Q: A single tryptophan sits on a helix of the target, a UBN2 domain-containing protein from Dorcoceras hygrometricum. How does this 91-residue minibinder meet it?

Target: MFSKIQTCTIAREIWEKLTQICEGNEETKENKVIVALRKFELIKMKPEETMTEFDERFSSLVIELARLNKTYRNRELDLKVMQALPKE

Starting binder: SNYIRVLYNVYLANERQLRRMLRMLKKKRAIILREIAKLESSGDDSDENKQLLEAYKIALAMADEQIADTRENMKDTAEEIESLRAMLAAQ

The predicted pose of the binder on its target:
Amino acid sequence: MFSKIQTCTIAREIWEKLTQICEGNEETKENKVIVALRKFELIKMKPEETMTEFDERFSSLVIELARLNKTYRNRELDLKVMQALPKE
Amino acid sequence: SNYIRVLYNVYLANERQLRRMLRMLKKKRAIILREIAKLESSGDDSDENKQLLEAYKIALAMADEQIADTRENMKDTAEEIESLRAMLAAQ
């Protein structure tokens, strides 16, 4: 009888290996995830930034997170944009 | 308004990346299916091979779940894009 924990561990190792084959090195990706998540947590429109500049910066961050297998539901994106824009 | 324009562009960027994710998930799933087929046809009934086969089946379930989640997110995003596009056209 095999341990369910051992089998789940093997499955995760398979998944990580497939990620390397299909998407690139997991170690490098983990460092990028930490940096990108912190950027997402802290992102705000800067005082002298135009709406176009902010749009590009925020969109680029969403793209970066998605390449790192971090995507967001529309509600989460709505809330973050609302928090990131200055008050009217 | 500026808010609606920003959301529209953010949703477009998200949609493009969700499509990329779906393609990569399907590639992972195809590899998993090929490995399952190899193990099932190998004739190796050892406990180690049975455990490996079960691990691949768990990995397949992970792929299917992520594909379903990605497709649901893509559908929701497409609907919101059309709604935002209509709002921008009315300005």

A: Two binder helices converge on that residue, Trp15. The first also runs across the target's Phe58, Leu77 and Val81, while the second covers its Phe2, Ile10 and Ala11. All structures here are modeled, so every effect on binding is a prediction and not a measurement.

Q: What does Asp47→Leu do in the binder's second helix?

A: Predicted binding is about unchanged. Aspartate rests against the target's Phe2, whereas leucine only grazes it, so the greasier side chain finds little to bury. The starting design stays the running best.

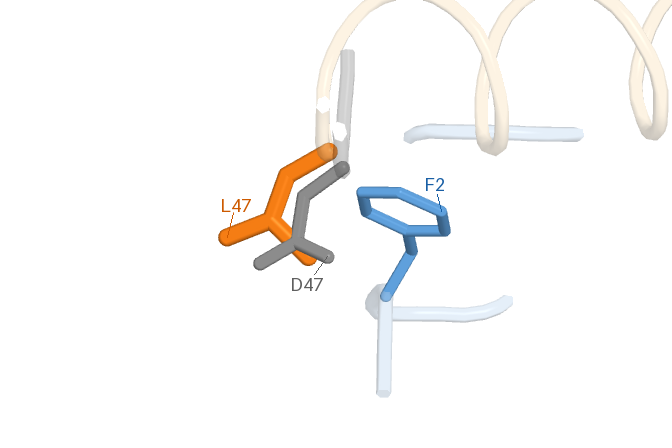
Asp47→Leu is shown by the target's Phe2, with the old side chain gray, the new one orange and target residues blue. The close-ups each come from a single predicted structure, whose polar contacts are dashed; the text follows the consensus of the predictions, so the two can differ.

Q: And Asn9→Arg, in the first helix?

A: It performs about the same in silico and is not kept. A hydrogen bond to the target's Asp55 becomes a salt bridge, and binder Glu48 reaches target Phe2. Either polar partner seems to satisfy Asp55.

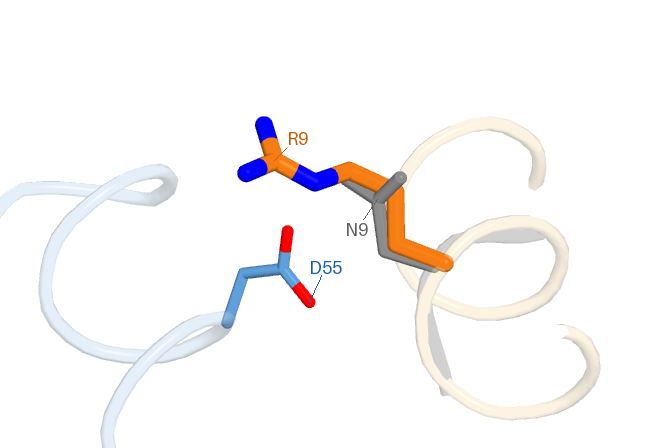
Asn9→Arg is shown with the target's Asp55.

Q: What about Tyr11→Phe?

A: It is predicted to strengthen binding and becomes the running best. The ring still lies against the target's Asn74 and Leu77, but without its hydroxyl it loses hydrogen bonds to Asp78 and the Asn74 backbone. Binder Tyr3 now bonds to Asp78 instead, and binder Asn73 meets target Arg73. Perhaps Asp78 is better served by Tyr3.

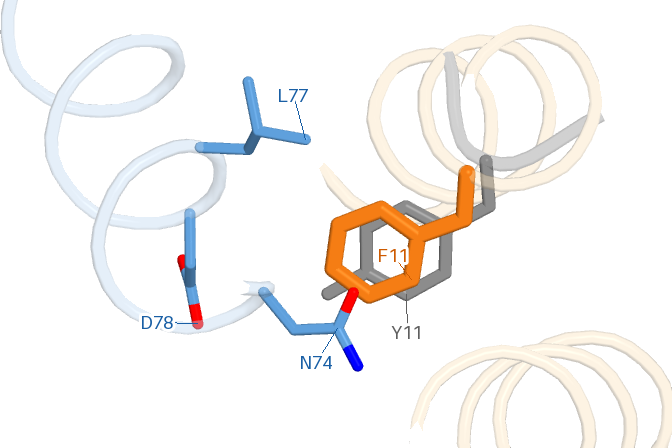
Tyr11→Phe is shown with the target's Asn74, Leu77 and Asp78.

Q: How does Lys28→Asp/Gln51→Glu/Ala63→Gly fare?

A: It is predicted to bind far worse, with no reliable placement on the target. In the running best, Lys28 lies along the target's Trp15, Leu18 and Cys22, hydrogen-bonds to Thr19 and pairs with Glu23. A short acid would plausibly lose that reach and repel Glu23. But Gln51 also bonds to target Thr7 and Ala63 touches Trp15, so the blame cannot be assigned.

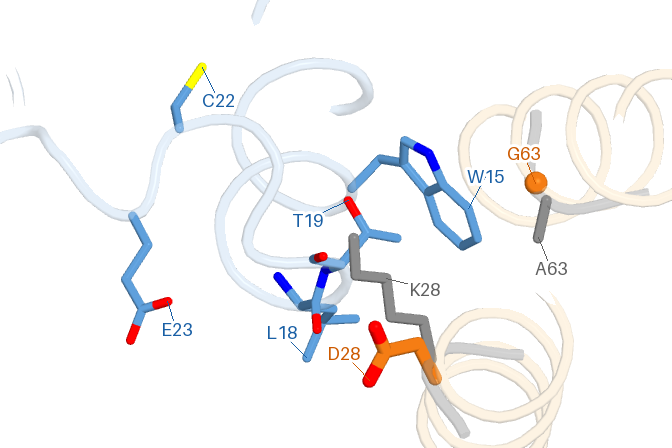
Lys28→Asp and Ala63→Gly are shown with the target's Trp15, Leu18, Thr19, Cys22 and Glu23.

Q: And Tyr3→Gln/Phe11→Tyr/Lys28→Arg?

A: This mutant underperforms badly in silico, and its position on the target is too uncertain to read new contacts. It removes the ring covering the target's Val81, Met82 and Leu85, restores the less favored hydroxyl at binder position 11, and puts a broader cation beside target Glu23. Any of these could contribute.

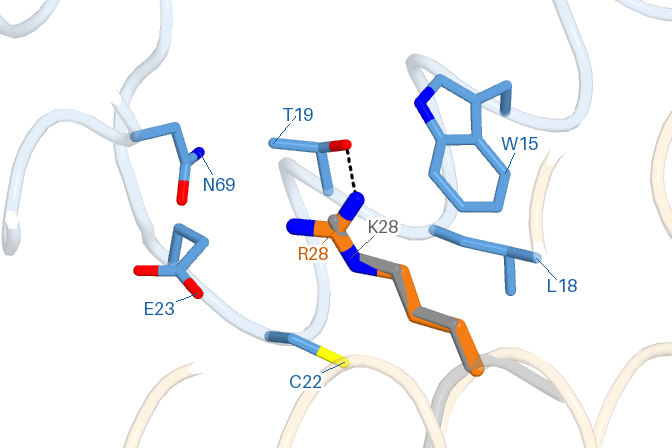
Lys28→Arg is shown with the target's Trp15, Thr19, Cys22 and Glu23.

Q: What comes of Leu25→Tyr/Gln51→Asp/Leu52→Glu?

A: Predicted binding holds level, so the running best stands. Tyr25 touches the target's Trp15 as leucine does. Asp51 leaves target Thr7 and Ile10 for Met1 and a bond to the Phe2 backbone, while Glu52 gives up only glancing contacts. Binder Arg20 takes over from Lys28 in pairing with target Glu23. This region appears to tolerate rearrangement.

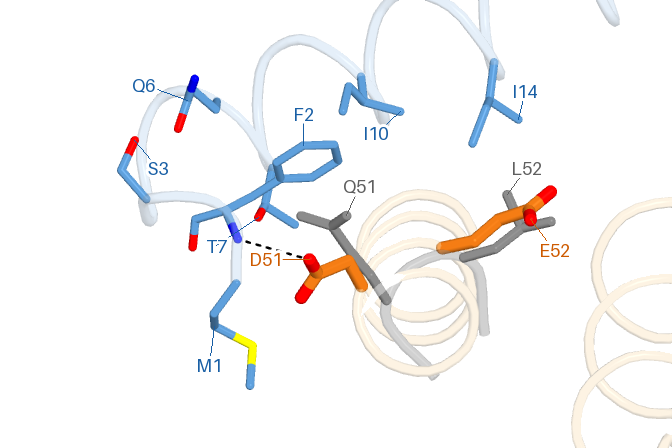
Gln51→Asp and Leu52→Glu are shown with the target's Met1, Phe2, Thr7, Ile10 and Ile14.

Q: What about Val6→Ile/Ala63→Gly/Glu80→Lys?

A: The combination is predicted to weaken binding and is dropped. Valine touches the target's Met51, Phe54 and Val81, but isoleucine keeps only Phe54. Gly63 hardly reaches target Trp15, and glycine tends to destabilize helices. Lys80 trades contact with target Asn74 for a salt bridge to Asp78, which apparently does not make up for the losses.

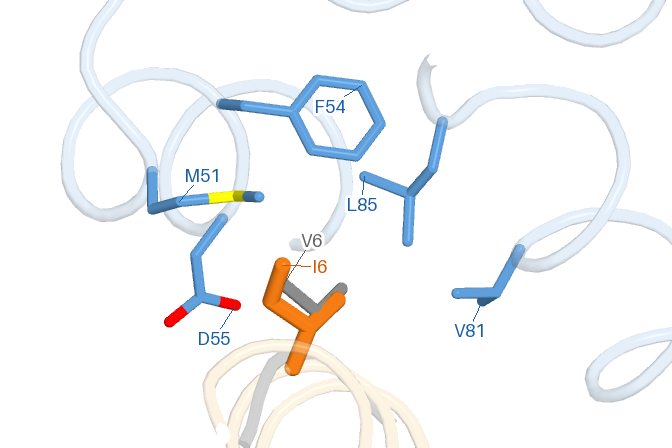
Val6→Ile is shown with the target's Met51, Phe54 and Val81.

Q: What happens with Glu72→Asp?

A: It outperforms the running best in silico and replaces it. Glutamate only brushes the target's Arg73, whereas aspartate forms a salt bridge with it. The charge is the same, so the shorter side chain probably just holds its carboxylate in a better place.

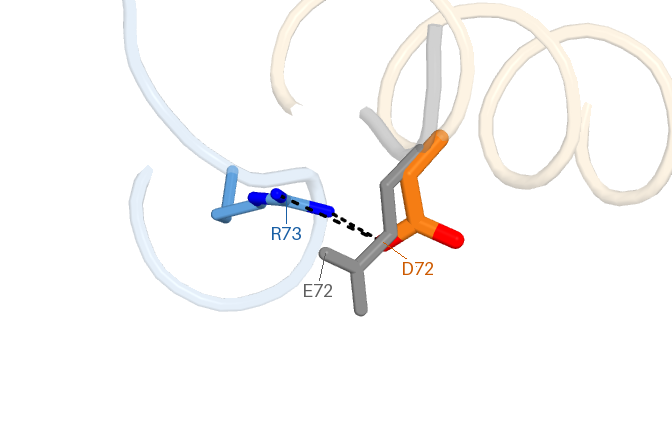
Glu72→Asp is shown with the target's Arg73.

Q: And Asn14→Met/Met24→Ile/Met62→Leu?

A: This mutant is predicted to bind worse. Asn14 fits against the target's Val62 and Leu77, while the longer methionine only skims Thr71, Tyr72 and Leu77. Ile24 keeps target Glu23 but loses Cys22, and Leu62 stays on Trp15. Binder Tyr3 also loses its bond to target Asp78. A poor fit at binder position 14 is plausible, though not isolated.

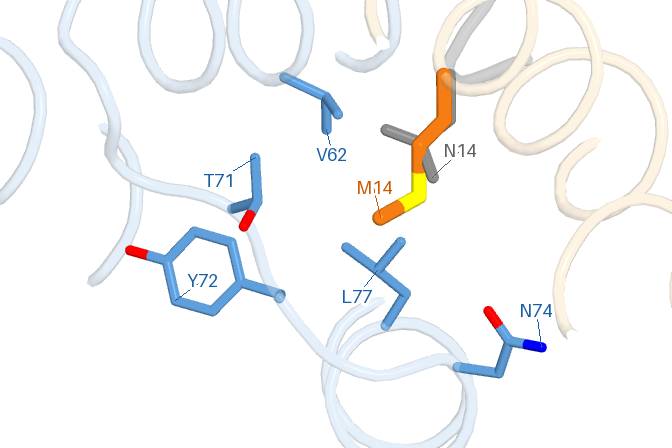
Asn14→Met is shown with the target's Val62, Thr71, Tyr72 and Leu77.

Q: How does Gln51→Leu/Ala55→Trp/Glu80→Asp compare?

A: It ties in silico and is not adopted. Leu51 keeps the target's Phe2 but loses Ile10 and the bond to Thr7. The bulky Trp55 covers Thr7 and Ile10 while leaving Ala11, and Asp80 adds a hydrogen bond to target Asn74. Gains and losses may cancel.

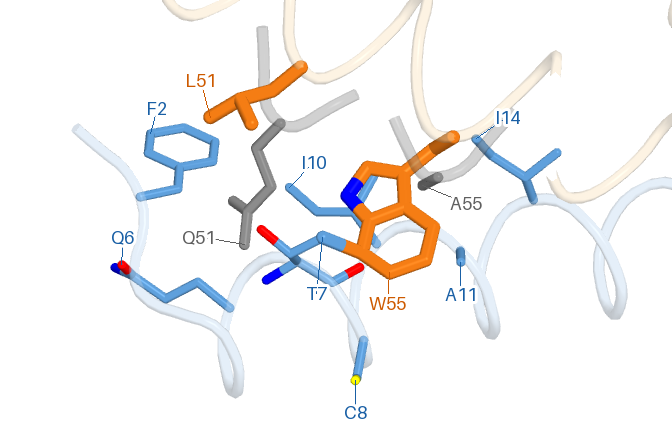
Ala55→Trp and Gln51→Leu are shown with the target's Phe2, Thr7, Ile10 and Ala11.

Q: What does Asn73→Tyr do?

A: It is predicted to weaken binding. Tyrosine keeps asparagine's bond to the backbone of target Tyr72, adds one to the Arg73 backbone and leans on both residues. However, binder Asp72 loses its salt bridge, and binder Leu7 and Leu18 lose target Val81 and Thr71, respectively. The ring seems to gain local contact at its neighbors' expense.

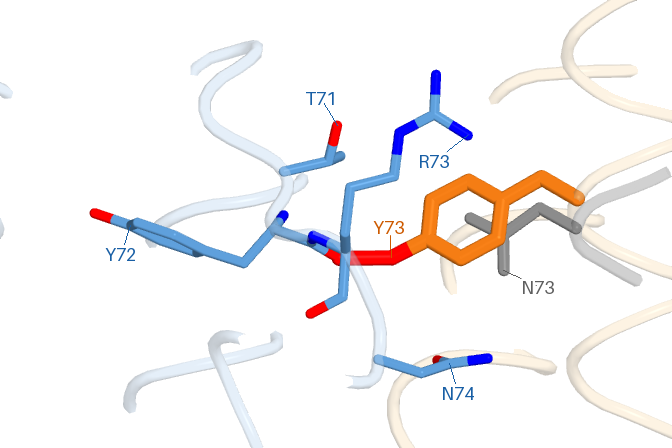
Asn73→Tyr is shown with the target's Thr71, Tyr72 and Arg73.

Q: And Lys27→Arg?

A: Predicted binding is essentially the same, and the running best is unchanged. Lysine has no lasting contact here and arginine just grazes the target's Cys22, as suits a position on the rim.

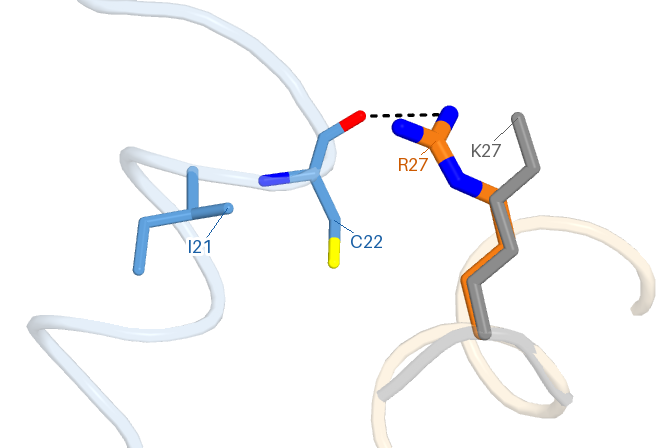
Lys27→Arg is shown with the target's Ile21 and Cys22.

Q: What about Tyr3→Gln/Phe11→Tyr/Ile58→Leu?

A: It is predicted to bind much worse. Gln3 retains only the target's Leu85, losing Val81, Met82 and the bond to Asp78. Tyr11 regains its bonds to Asp78 and the Asn74 backbone, and Leu58 adds target Cys8 to Ala11, but binder Asp72 loses its salt bridge. Both mutants combining Gln3 with Tyr11 fall sharply, which points to that pair without separating them.

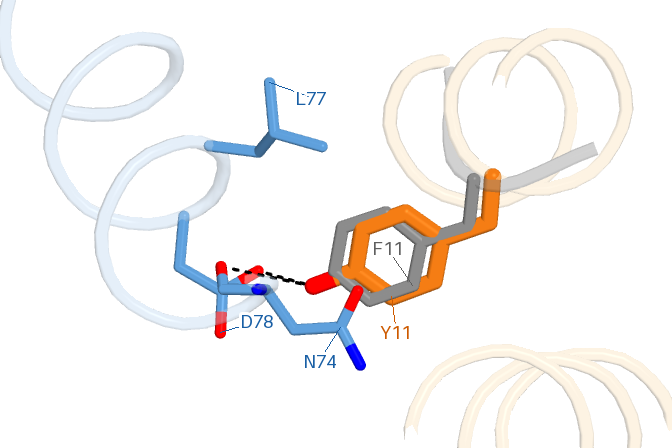
Phe11→Tyr is shown with the target's Asn74, Leu77 and Asp78.

Q: How does Met21→Gln fare?

A: It underperforms in silico. Methionine lies against Asn69 and Thr71 in a target loop, and glutamine exchanges that for a hydrogen bond to Thr71. Binder Leu7 also loses target Val81. Covering this loop may be worth more than bonding to it.

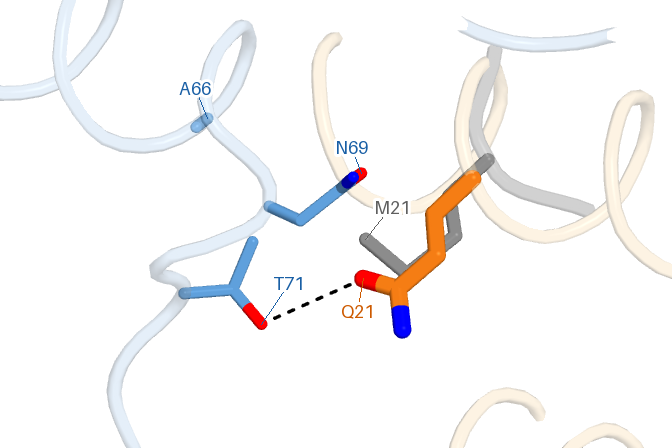
Met21→Gln is shown with the target's Ala66, Asn69 and Thr71.

Q: And Val10→Ile/Lys27→Arg/Glu80→Asp?

A: Together they are predicted to strengthen binding, and all three enter the running best. Binder Ile10 stays on the target's Phe58 but loses Leu77 in this model, and binder Val6 loses target Val81. Arg27 grazes target Cys22, and Asp80 hydrogen-bonds to Asn74. Arg27 is neutral alone and Asp80 appears in an earlier tie, which hints at the isoleucine, but its contacts do not explain the gain.

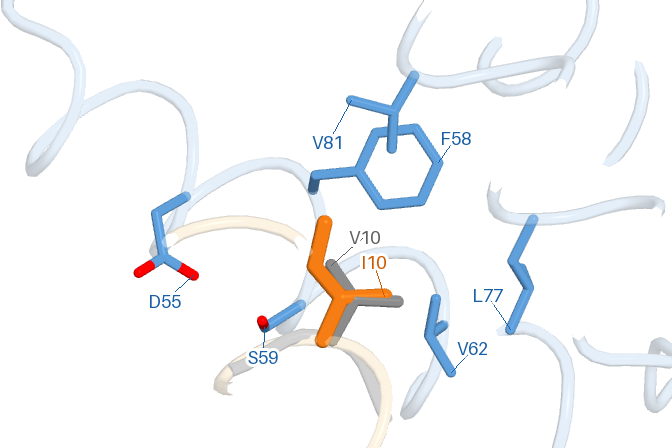
Val10→Ile is shown with the target's Phe58, Val62 and Leu77.

Q: What comes of Gln17→Ala/Met21→His/Ala59→Val?

A: This mutant is predicted to bind better and becomes the running best. Ala17 keeps the target's Ile63 but releases Ala66, and His21 covers both Asn69 and Thr71. Val59 settles against target Ala11, Ile14 and Trp15, which alanine hardly reaches. Binder Tyr3 and Asn14 gain bonds to the target's Asp78 backbone and Asn74, respectively, while binder Phe11 loses Leu77. The helices may seat more closely, but no single mutation can be credited.

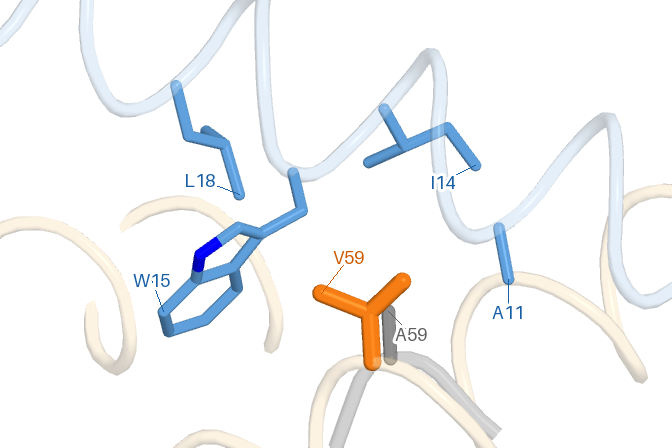
Ala59→Val is shown with the target's Ala11, Ile14, Trp15 and Leu18.

Q: What about Val59→Ala/Asp69→Glu/Asp80→Glu?

A: There is no clear change in silico, and the running best stays. Ala59 draws back from the patch by target Trp15, though binder Ile32 regains that ring. Glu69 preserves a salt bridge to target Arg73, and Glu80 touches Asn74 without a hydrogen bond. Neither Val59 nor Asp80 therefore looks indispensable.

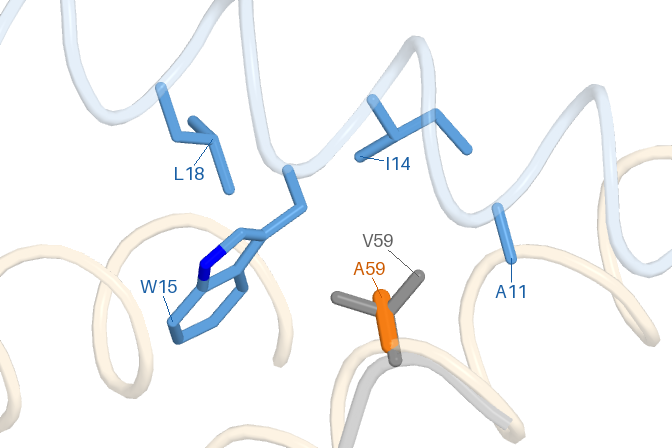
Val59→Ala is shown with the target's Ala11, Ile14 and Trp15.

Q: And Phe11→Tyr/Ala17→Gln/Lys28→Met?

A: These are predicted to weaken binding sharply. Met28 keeps lysine's packing around the target's Trp15 but can neither bond to Thr19 nor pair with Glu23. Tyr11 touches target Asn74 without gaining hydrogen bonds, Gln17 regains Ala66, and binder Tyr3 loses its bond to the Asp78 backbone. The missing charge may matter, but both reversions could also contribute.

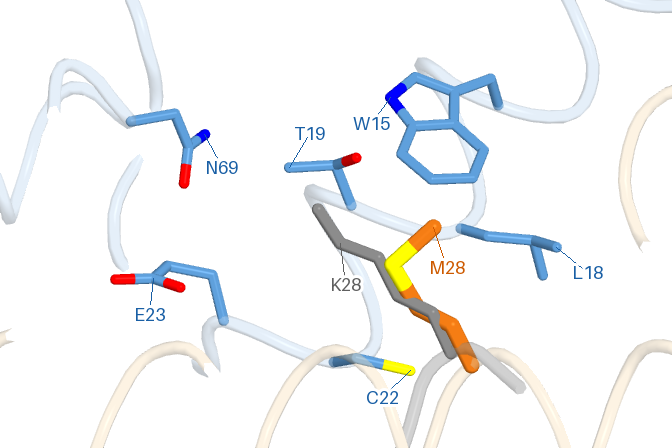
Lys28→Met is shown with the target's Trp15, Leu18, Thr19, Cys22 and Glu23.

Q: How does Phe11→Ala/Asn14→Gly/Ala17→Val compare?

A: It underperforms by a wide margin in silico. The binder's Ala11 scarcely reaches target Asn74. Gly14 loses asparagine's packing on target Val62 and Leu77, along with its bonds to Asn74 and the Tyr72 backbone. Val17 shifts from target Ile63 to Ala66, and binder Tyr3 loses Asp78 and Val81. Hollowing out this stretch probably loosens the first helix more widely.

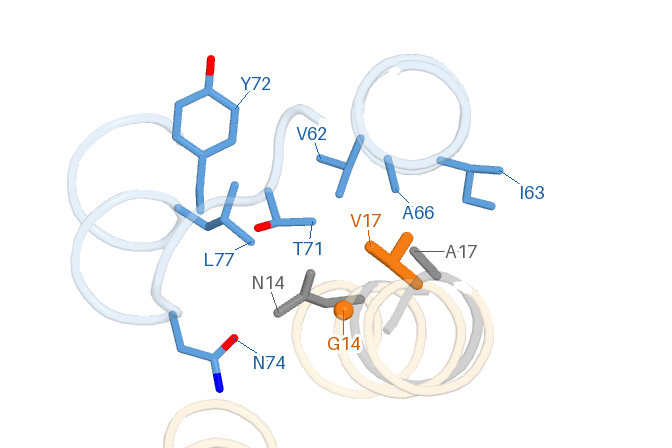
Ala17→Val and Asn14→Gly are shown with the target's Val62, Ile63, Ala66, Tyr72, Asn74 and Leu77.

Q: Which design is best overall?

A: The one carrying Val10→Ile/Tyr11→Phe/Gln17→Ala/Met21→His/Lys27→Arg/Ala59→Val/Glu72→Asp/Glu80→Asp. It is predicted to bind far better than the start, and its interface is modeled with confidence.

Final binder: SNYIRVLYNIFLANERALRRHLRMLKRKRAIILREIAKLESSGDDSDENKQLLEAYKIVLAMADEQIADTRDNMKDTAEDIESLRAMLAAQ

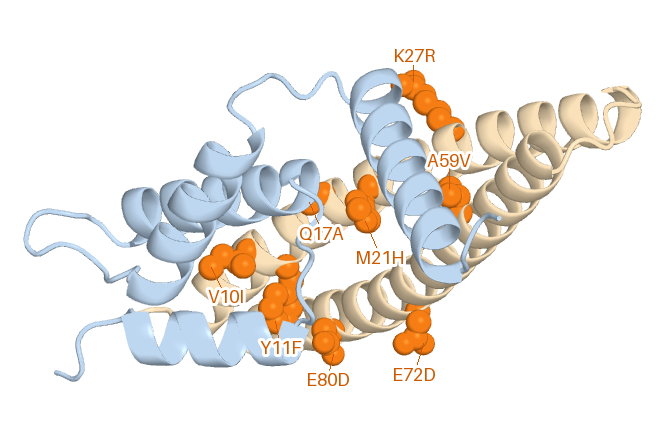
The final complex is shown with the target pale blue, the binder pale orange and side chains that differ from the start as orange spheres.

Q: So what does this target want from a binder?

A: Along the first helix, the predictions favor Tyr3 covering the target's Val81 and Leu85 while bonding to Asp78, branched hydrophobic residues at binder positions 6 and 10 against target Phe54 and Phe58, and phenylalanine over tyrosine at position 11. They favor a compact, polar Asn14 reaching target Tyr72 and Asn74, and histidine or methionine at position 21 covering the target's Asn69 and Thr71.

Around the target's Trp15, the favored designs pack nonpolar side chains from binder positions 25, 59, 62 and 63. They also keep Lys28, whose chain lies on that surface while its tip reaches target Thr19 and Glu23. Every mutant replacing it is predicted to bind far worse, although each carries other mutations. The target's Arg73 is met by acids at binder positions 69, 72 and 76, with aspartate preferred at 72.

The predictions argue against a bulky ring at binder position 73, glutamine at 21 and, less directly, losing the Tyr3 ring or putting glycine at 14 or 63. Added hydrogen bonds do not reliably improve predicted binding, and the substitutions at binder positions 9, 27 and 47 make little difference on their own.